# A nanobody against a DUF1289 domain-containing protein

An arginine stood out on a long helix of the target, just past a hydrophobic patch of alanine and valines and just before a run of lysines. It belonged to a DUF1289 domain-containing protein from Azospirillaceae, and facing it was a 124-residue nanobody with a string of aspartates in CDR3. All the structures and binding outcomes described here came from computational prediction, not from measurement.

Target sequence: MKASADTSSPCVKRCGFEGGLCRGCLRTRAEVKGWKQLPDERKAEINARVRTEIAAVAGVREMRKLDKRIRKLEAKLEALRDKRAAIAGTSADARIRLVAG

Starting nanobody: QVQLVESGGGLVQAGDSLTLSCAASGRTIITVFVGWFRQHPGKEREFVASILGSNSTTYYADSVKGRFTISRDDVKNMVYLQMNSLKPEDTAVYYCAAFGFDDDDDDDDYKSYWGQGTQVTVSS

Structure prediction before any mutation:
Amino acid sequence: MKASADTSSPCVKRCGFEGGLCRGCLRTRAEVKGWKQLPDERKAEINARVRTEIAAVAGVREMRKLDKRIRKLEAKLEALRDKRAAIAGTSADARIRLVAG
Amino acid sequence: QVQLVESGGGLVQAGDSLTLSCAASGRTIITVFVGWFRQHPGKEREFVASILGSNSTTYYADSVKGRFTISRDDVKNMVYLQMNSLKPEDTAVYYCAAFGFDDDDDDDDYKSYWGQGTQVTVSS
């Protein structure tokens, strides 16, 4: 239930800008400079945008971390399966393979 | 390397329409959202519109709501800004920007990639 607009400042005290947006809150420099003078409706609109974009960035960051870990584990699993198959084949070869030399 | 290039700007009359395009080339990135921004003469760059990569949720600055529409074509790797009912106060350099992560980069921080801008001039 959306009872009232979110007009709180989204500032997280990270004032550096990356390509024109604040790295912490994703507001433009203009939005940061003019924040106090903005009507409540405008603040709420900006907050809806930046909170959604922040959440999306965080979600993709986490998925990238998980994907990297999954890839590492898959590579390890494949290596273990190869080892197992080689031993099974060597054992089968030992039972079947005649002494060639 | 990622390159964004805006196109479609120009000189038009008040009430006209223009479509801006943003093309990405070079290395593929994981794009979280794409935005259009504009810079009026002597002023700070301001937000115009953005579109999320995952579900196409859009946001607009109040000054352009109902007149501008952001969209994307994922097959062509293009983002568009349809600008209708243009006003002299829309005169600005328009920039597209993509915000996301570089696949080849182990950095956990997002990156922003910006175009060089395209001029839109609306005469009264």
């Amino acid at each position: 239930m959306k009872a009232s607009a979110d007009t709180s400042s989204p500032c997280v005290k990270r004032c550096g800008f990356e390509g024109g947006l604040c790295r912490g809150c994703l507001r433009t420099r203009a939005e940061v400079k003019g924040w106090k003078q903005l009507p409540d409706e405008r603040k709420a609109e900006i907050n809806a945008r930046v909170r959604t974009e922040i959440a999306a960035v965080a979600g993709v960051r986490e998925m990238r971390k998980l994907d990297k870990r999954i890839r590492k584990l898959e590579a390890k699993l494949e290596a273990l399966r190869d080892k197992r198959a080689a031993i099974a084949g060597t054992s089968a070869d030992a039972r079947i393979r005649l002494v060639a030399g | 390397q990622v390159q964004l290039v805006e196109s479609g700007g120009g000189l038009v009359q008040a009430g006209d329409s223009l479509t801006l395009s943003c093309a990405a080339s070079g290395r593929t990135i994981i794009t979280v959202f794409v935005g259009w921004f504009r810079q009026h003469p002597g002023k700070e760059r301001e937000f115009v519109a953005s579109i999320l990569g995952s579900n196409s949720t859009t946001y607009y600055a109040d000054s352009v709501k109902g007149r501008f529409t952001i969209s994307r074509d994922d097959v062509k790797n293009m983002v568009y800004l349809q600008m209708n009912s243009l006003k002299p106060e829309d005169t600005a350099v328009y920039y597209c920007a993509a915000f996301g992560f570089d696949d080849d980069d182990d950095d956990d921080d997002y990156k922003s990639y910006w175009g060089q801008g395209t001029q839109v001039t609306v005469s009264s």

That arginine was the target's Arg64. Numbering ran sequentially along each chain, without an antibody scheme. Each design was built on and compared with the best so far, called the incumbent.

## 1. I30Q

Let us begin in CDR1, where the binder's Ile30 rested against the target's Arg64. With I30Q, predicted affinity held level, and the starting nanobody remained the incumbent. The glutamine touched the target's Val60 and hydrogen-bonded to Arg64. That arginine also gained a salt bridge to the binder's Asp103 but lost a backbone hydrogen bond from Asp107, so the exchanges may have cancelled.

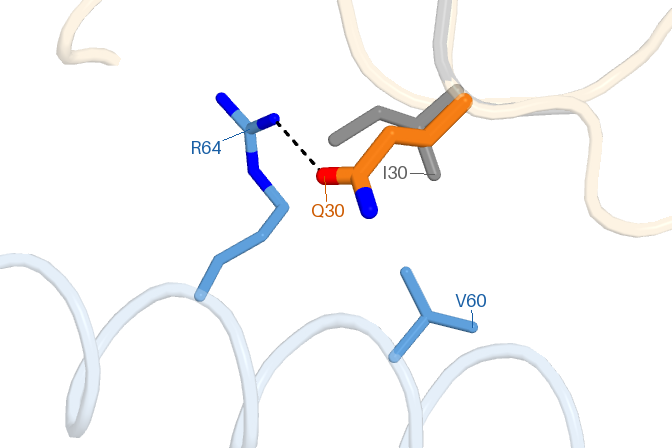
I30Q beside the target's Val60 and Arg64, with the old side chain gray, the new one orange and target residues blue. Here and below, any dashes link polar atoms that lie close in one sampled model; the text follows the consensus of the predictions, so the two can differ.

## 2. F33L/F101H/D107T/Y110F

Three of these binder residues were aromatic. Phe33 touched the target's Leu21, Leu26 and Glu53; Phe101 lay across Val57, Val60, Arg61 and Arg64; and Tyr110 met Arg23, Leu26 and Val57. The fourth, Asp107, made a backbone hydrogen bond to Arg64.

The combination was computed to be unfavorable and was dropped. Leu33 left both target leucines, and His101 kept only Val57 and Arg61. Thr107 bonded to Arg61 instead, while Phe110 extended its reach to Gly24 and Ile54. Thinner hydrophobic cover at binder positions 33 and 101 was a plausible cause, though no change was isolated.

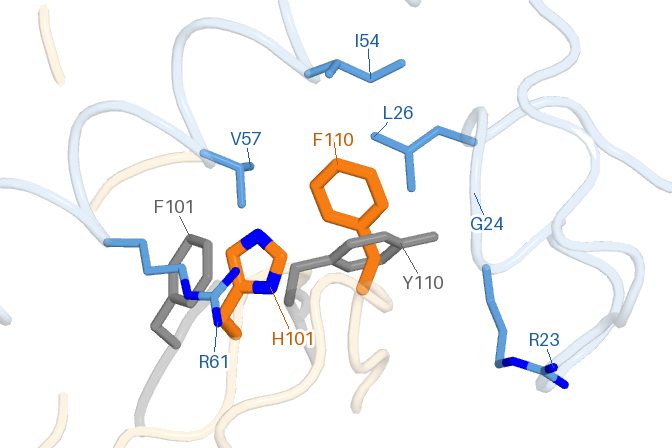
Y110F and F101H with the target's Arg23, Gly24, Leu26, Ile54, Val57 and Arg61, the old binder laid onto the new pose.

## 3. Y59R/D106R/D109S/S112Y

The binder's Tyr59, in CDR2, lay on the target's Ala48, Arg49 and Thr52. In CDR3, Asp106 and Asp109 formed salt bridges with the target's Lys68 and Arg23, and Ser112 hydrogen-bonded to Glu18.

By the model, this design was far less likely to bind, and it was discarded. It could not be placed reliably on the target. Removing acids and adding arginines against such a basic surface may have caused repulsion, but we could not separate the changes.

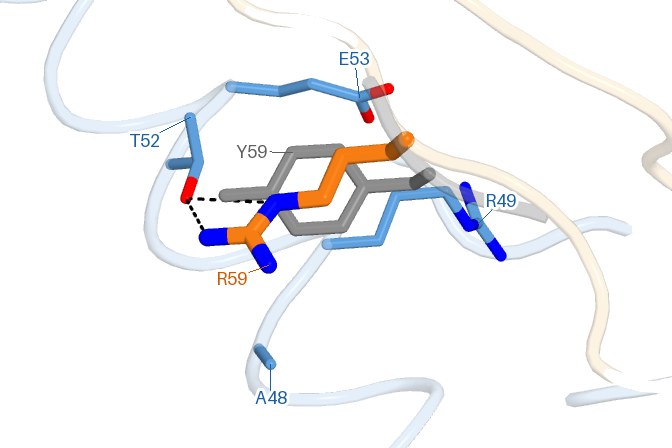
Y59R near the target's Ala48, Arg49, Thr52 and Glu53.

## 4. Y110P

What about changing the binder's Tyr110 alone, giving up the ring that touched the target's Arg23, Leu26 and Val57? Predicted affinity scarcely moved, so the incumbent stood. Proline reached only Val57, but the binder's Phe99 picked up Leu26 and Val57, perhaps making up for the loss.

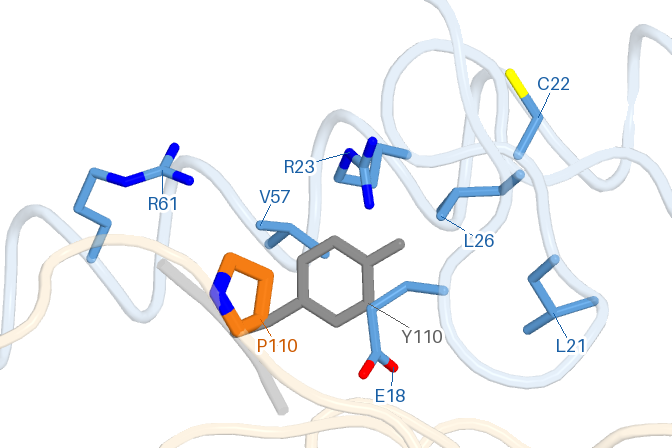
Y110P among the target's Glu18, Leu21, Cys22, Arg23, Leu26, Val57 and Arg61.

## 5. D105E

The binder's Asp105 made a backbone hydrogen bond to the target's Arg64, and D105E lengthened it while keeping its charge. The change was computed to be neutral and was not kept. Glutamate formed a salt bridge with the target's Arg71 instead, apparently trading one polar contact for another of similar worth.

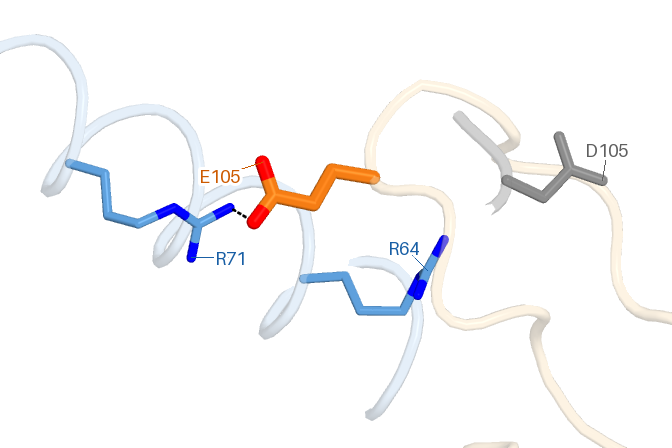
D105E with the target's Arg64 and Arg71, the old binder laid onto the new pose.

## 6. D108Y

Farther along CDR3, Asp108 had a backbone hydrogen bond to the target's Arg61 and a salt bridge to Lys65. With tyrosine there, the model found binding about as likely, and the incumbent stayed. The backbone bond survived, and the new residue lay against Arg61, Arg64 and Lys65. Aromatic rings sit well on long basic side chains, which may have offset the missing salt bridge.

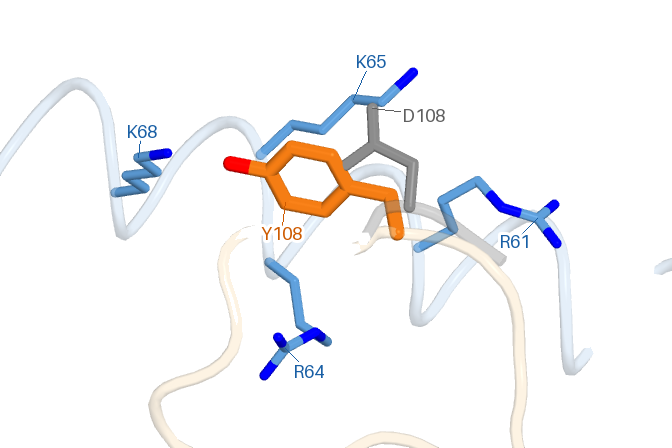
D108Y with the target's Arg61, Arg64, Lys65 and Lys68.

## 7. Y110L

We returned to the binder's Tyr110, still against the target's Arg23, Leu26 and Val57, now with leucine as the replacement. Predicted affinity rose, and this design became the incumbent.

Leu110 touched only Val57, and the binder's Asp108 gained a salt bridge to Arg64. Proline had kept the same valine contact without any benefit, so losing the ring was not the whole story. Leucine may have suited the nonpolar surface while leaving the loop freer to settle.

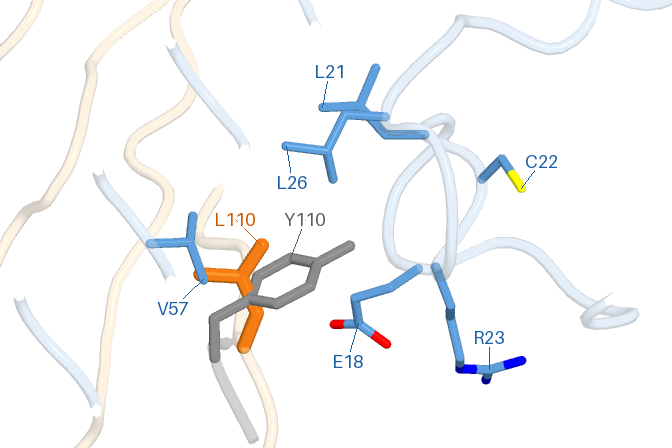
Y110L among the target's Glu18, Leu21, Cys22, Arg23, Leu26 and Val57.

## 8. S112I

Near the end of CDR3, Ser112 hydrogen-bonded to the target's Glu18 through both backbone and side chain. Replacing it with isoleucine was computed to be favorable, and S112I joined Y110L in the incumbent.

Ile112 leaned on Glu18 without those bonds. The binder's Leu110 gained a backbone hydrogen bond to Arg23, and Trp114 took up a contact with Leu21, though Phe33 lost that leucine and Trp114 lost its bond to Gly19. Exposed hydrogen bonds compete with water, so nonpolar contact may have been worth more on this target loop.

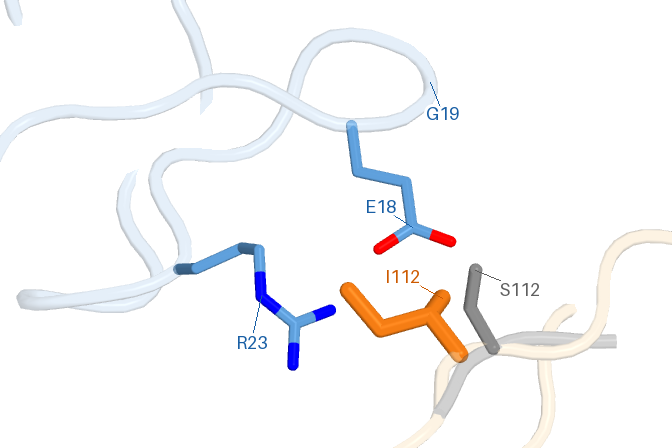
S112I beside the target's Glu18, Gly19 and Arg23.

## 9. D107S

By now the binder's Asp107 only grazed the target's Arg64. Serine in its place left predicted affinity essentially unchanged and was not adopted. Ser107 made a backbone hydrogen bond to Arg64, and the binder's Asp106 made one to Lys68. The charge at position 107 seemed dispensable.

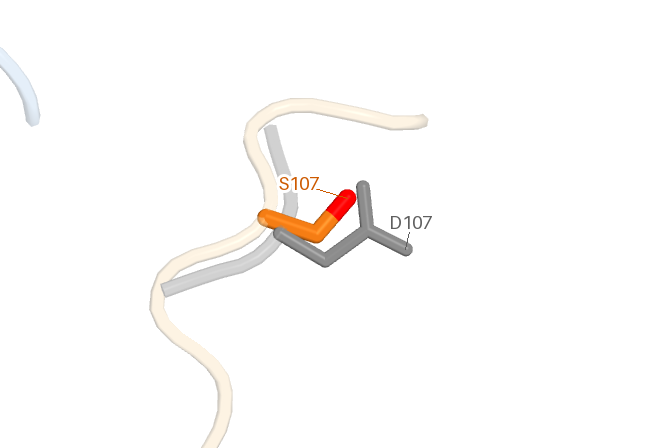
D107S, with no target residue close enough to be drawn.

## 10. G53W/N55D/F99V/D102A

In CDR2, Gly53 and Asn55 had no lasting contact with the target. In CDR3, Phe99 touched the target's Leu21, and Asp102 made a backbone hydrogen bond to Arg64. Changing all four made the nanobody more likely to bind, by the model, and the whole set passed into the incumbent.

Trp53 and Asp55 still made no consistent contact, Val99 only brushed Leu21, and Ala102 kept the backbone bond. Elsewhere in the binder, Asp108 gained a salt bridge to Arg61 and Ile112 reached Leu21, while Leu110 lost its bond to Arg23. The changed residues' own contacts did not explain the gain, and none could be credited alone.

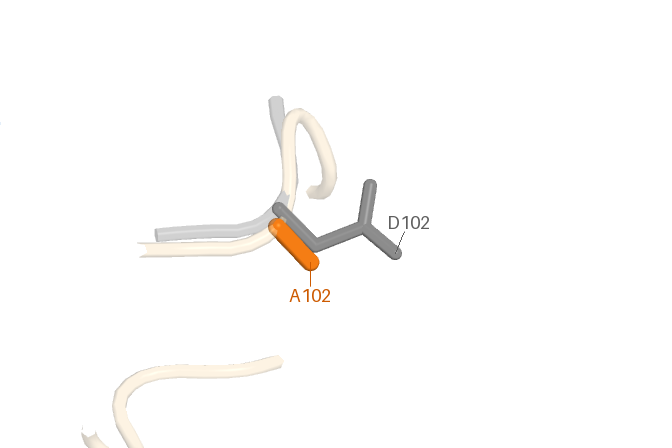
D102A, with no target residue near enough to be drawn.

## 11. V32R/L52K/F101Y/D104I

The binder's Val32 sat on the target's Ala56, Val57 and Val60, with Phe101 alongside, spanning Val57 to Arg64. Leu52 touched the target's Glu53, and Asp104 made a backbone hydrogen bond to Arg64.

Predicted affinity fell sharply, and the incumbent was retained. No dependable pose emerged. Putting arginine on a hydrophobic patch was one suspect, and the added positive charge another, but any of the changes could have contributed.

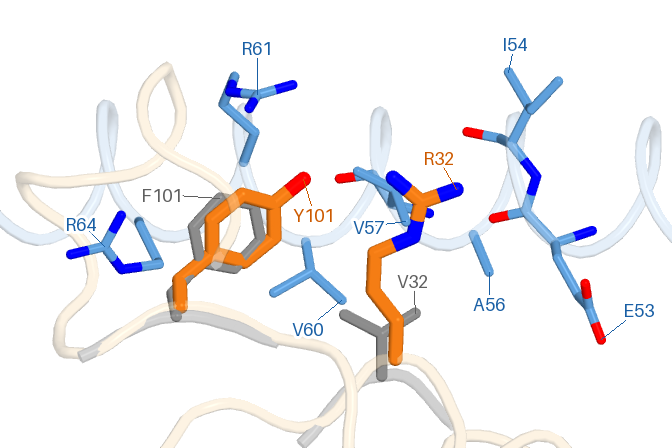
V32R and F101Y laid onto the earlier design's pose, with the target's Glu53, Ile54, Ala56, Val57, Val60, Arg61 and Arg64.

## 12. F101Q

Here the binder's Phe101 changed by itself, from a ring covering the target's Val57, Val60, Arg61 and Arg64 to a polar amide. This was computed to be unfavorable, so phenylalanine stayed.

Gln101 hydrogen-bonded to Arg64 and the backbone of Arg61, and the binder's Leu110 regained Arg23. However, position 101 lost Val57, and Asp108 lost its salt bridge to Arg64. The new bonds apparently could not replace a broad nonpolar face spanning valines and arginine stems.

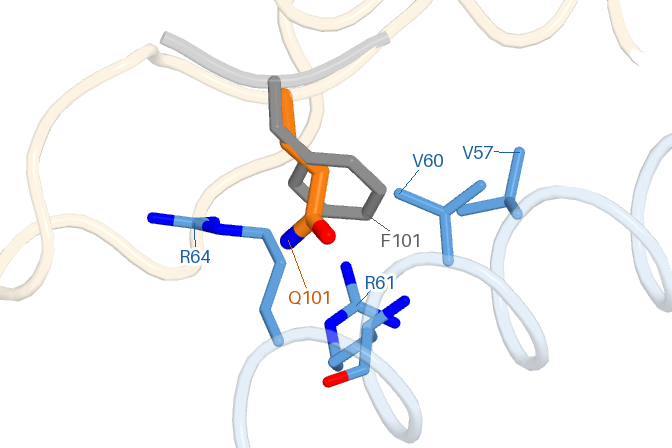
F101Q against the target's Val57, Val60, Arg61 and Arg64.

## 13. Y59P

Back in CDR2, Tyr59 touched the target's Arg49 and hydrogen-bonded to Thr52. With proline substituted, binding was neither more nor less likely by the model, and the incumbent stood. Pro59 kept only Arg49. The binder's Leu52 gained Thr52 and Ala56, and its Asp62 gained a backbone bond to Glu45, while salt bridges to the target's Arg42 and Glu45 disappeared. This flank seemed able to rearrange at little cost.

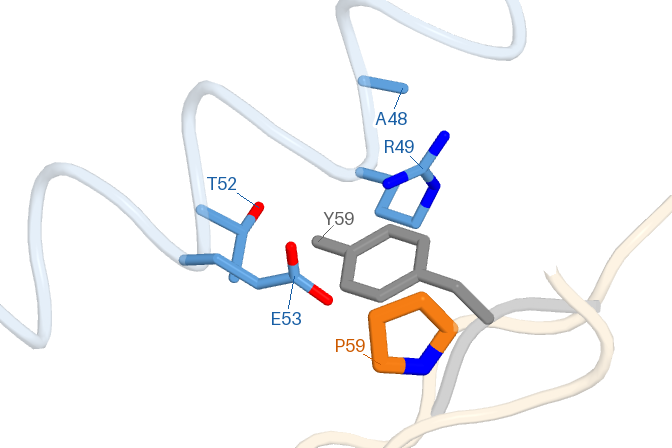
Y59P near the target's Ala48, Arg49, Thr52 and Glu53.

## 14. S50T/L52R/F101L/I112R

The binder's Ser50 hydrogen-bonded to the target's Glu53, which Leu52 also touched. Phe101 covered the target's Val57, Val60, Arg61 and Arg64, and Ile112 met Glu18, Leu21 and Arg23.

The set was computed to be strongly unfavorable and was abandoned. The model gave no trustworthy arrangement of the complex. Although both new arginines replaced neighbors of target glutamates, they may have cost hydrophobic contact and met repulsion from nearby basic residues. The changes at 50 and 101 could also have been responsible.

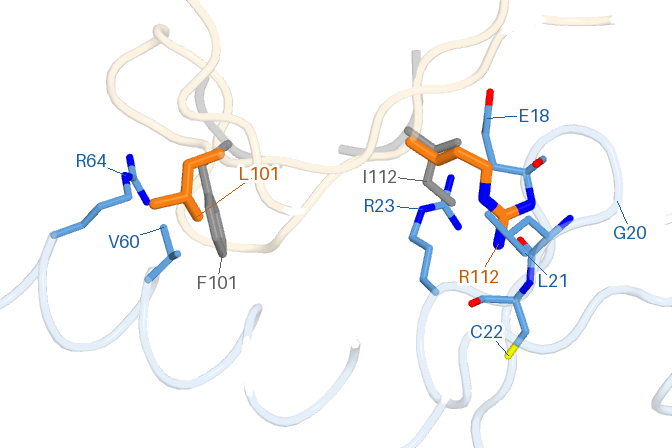
F101L and I112R laid onto the earlier design's pose, with the target's Glu18, Gly20, Leu21, Cys22, Arg23, Val60 and Arg64.

## 15. D106N

The binder's Asp106 formed a salt bridge with the target's Lys68, and D106N removed the charge while keeping the shape. Predicted affinity stayed about where it was, as did the incumbent. Asparagine hardly reached the lysine, suggesting that this bridge had contributed little.

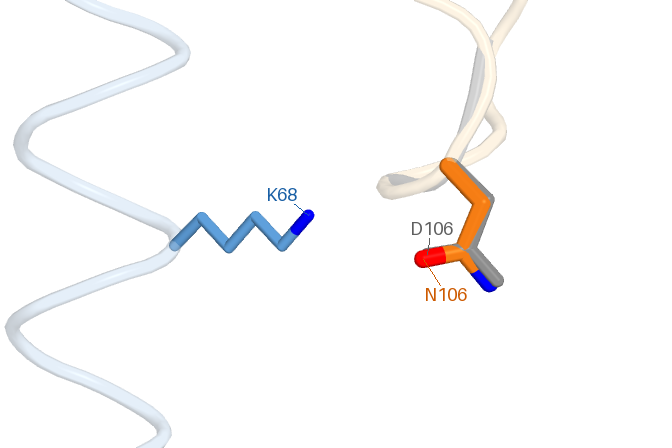
D106N beside the target's Lys68.

## 16. D104G

The binder's Asp104 made a backbone hydrogen bond to the target's Arg64. Trimming it to glycine was computed to make little difference and was not carried forward. Gly104 had no persistent target contact, and the binder's Asp105 stopped leaning on Lys68. The remaining acids probably sufficed.

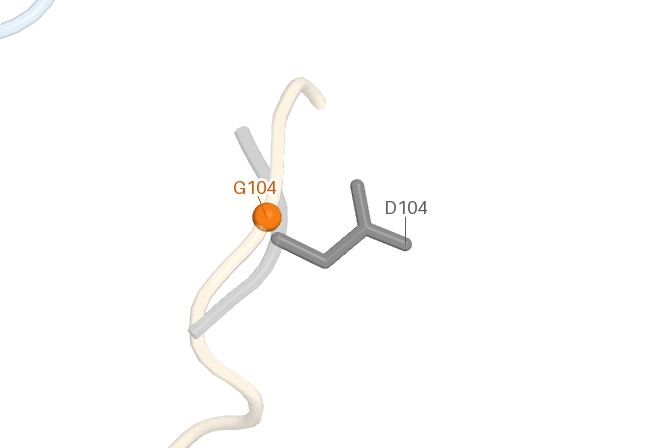
D104G, with no target residue within drawing range.

## What the predictions favored

The best design overall was design 10, carrying G53W/N55D/F99V/D102A/Y110L/S112I. Its modelled interface was confident, and its predicted affinity was far above that of the start.

Final nanobody: QVQLVESGGGLVQAGDSLTLSCAASGRTIITVFVGWFRQHPGKEREFVASILWSDSTTYYADSVKGRFTISRDDVKNMVYLQMNSLKPEDTAVYYCAAVGFADDDDDDDLKIYWGQGTQVTVSS

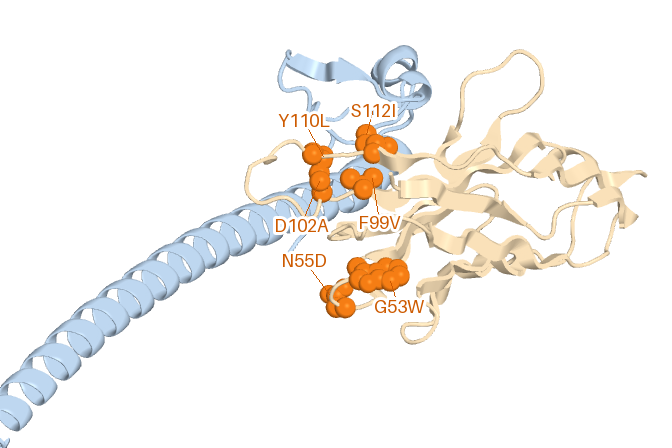
The whole final complex, with the target pale blue, the binder pale orange and side chains that differ from the start as orange spheres.

The predictions favored hydrophobic cover on the target's Ala56, Val57 and Val60, supplied by the binder's Val32, Phe101 and Leu110. Single changes supported phenylalanine over glutamine at binder position 101, leucine over tyrosine or proline at 110, and isoleucine over serine at 112, facing the target's Glu18, Leu21 and Arg23. The binder's Phe33, Phe37, Glu44, Phe47, Ser50 and Trp114 also lined the interface, though none was tested alone.

Around the target's Arg61, Arg64, Lys68 and Arg71, the favored design offered an acidic loop rich in backbone hydrogen bonds, yet no aspartate changed singly was essential in the model. The predictions argued against trading the ring at 101 for a polar amide. They also cautioned against adding positive charge: every design that introduced arginine lost its reliable pose, although always alongside other changes.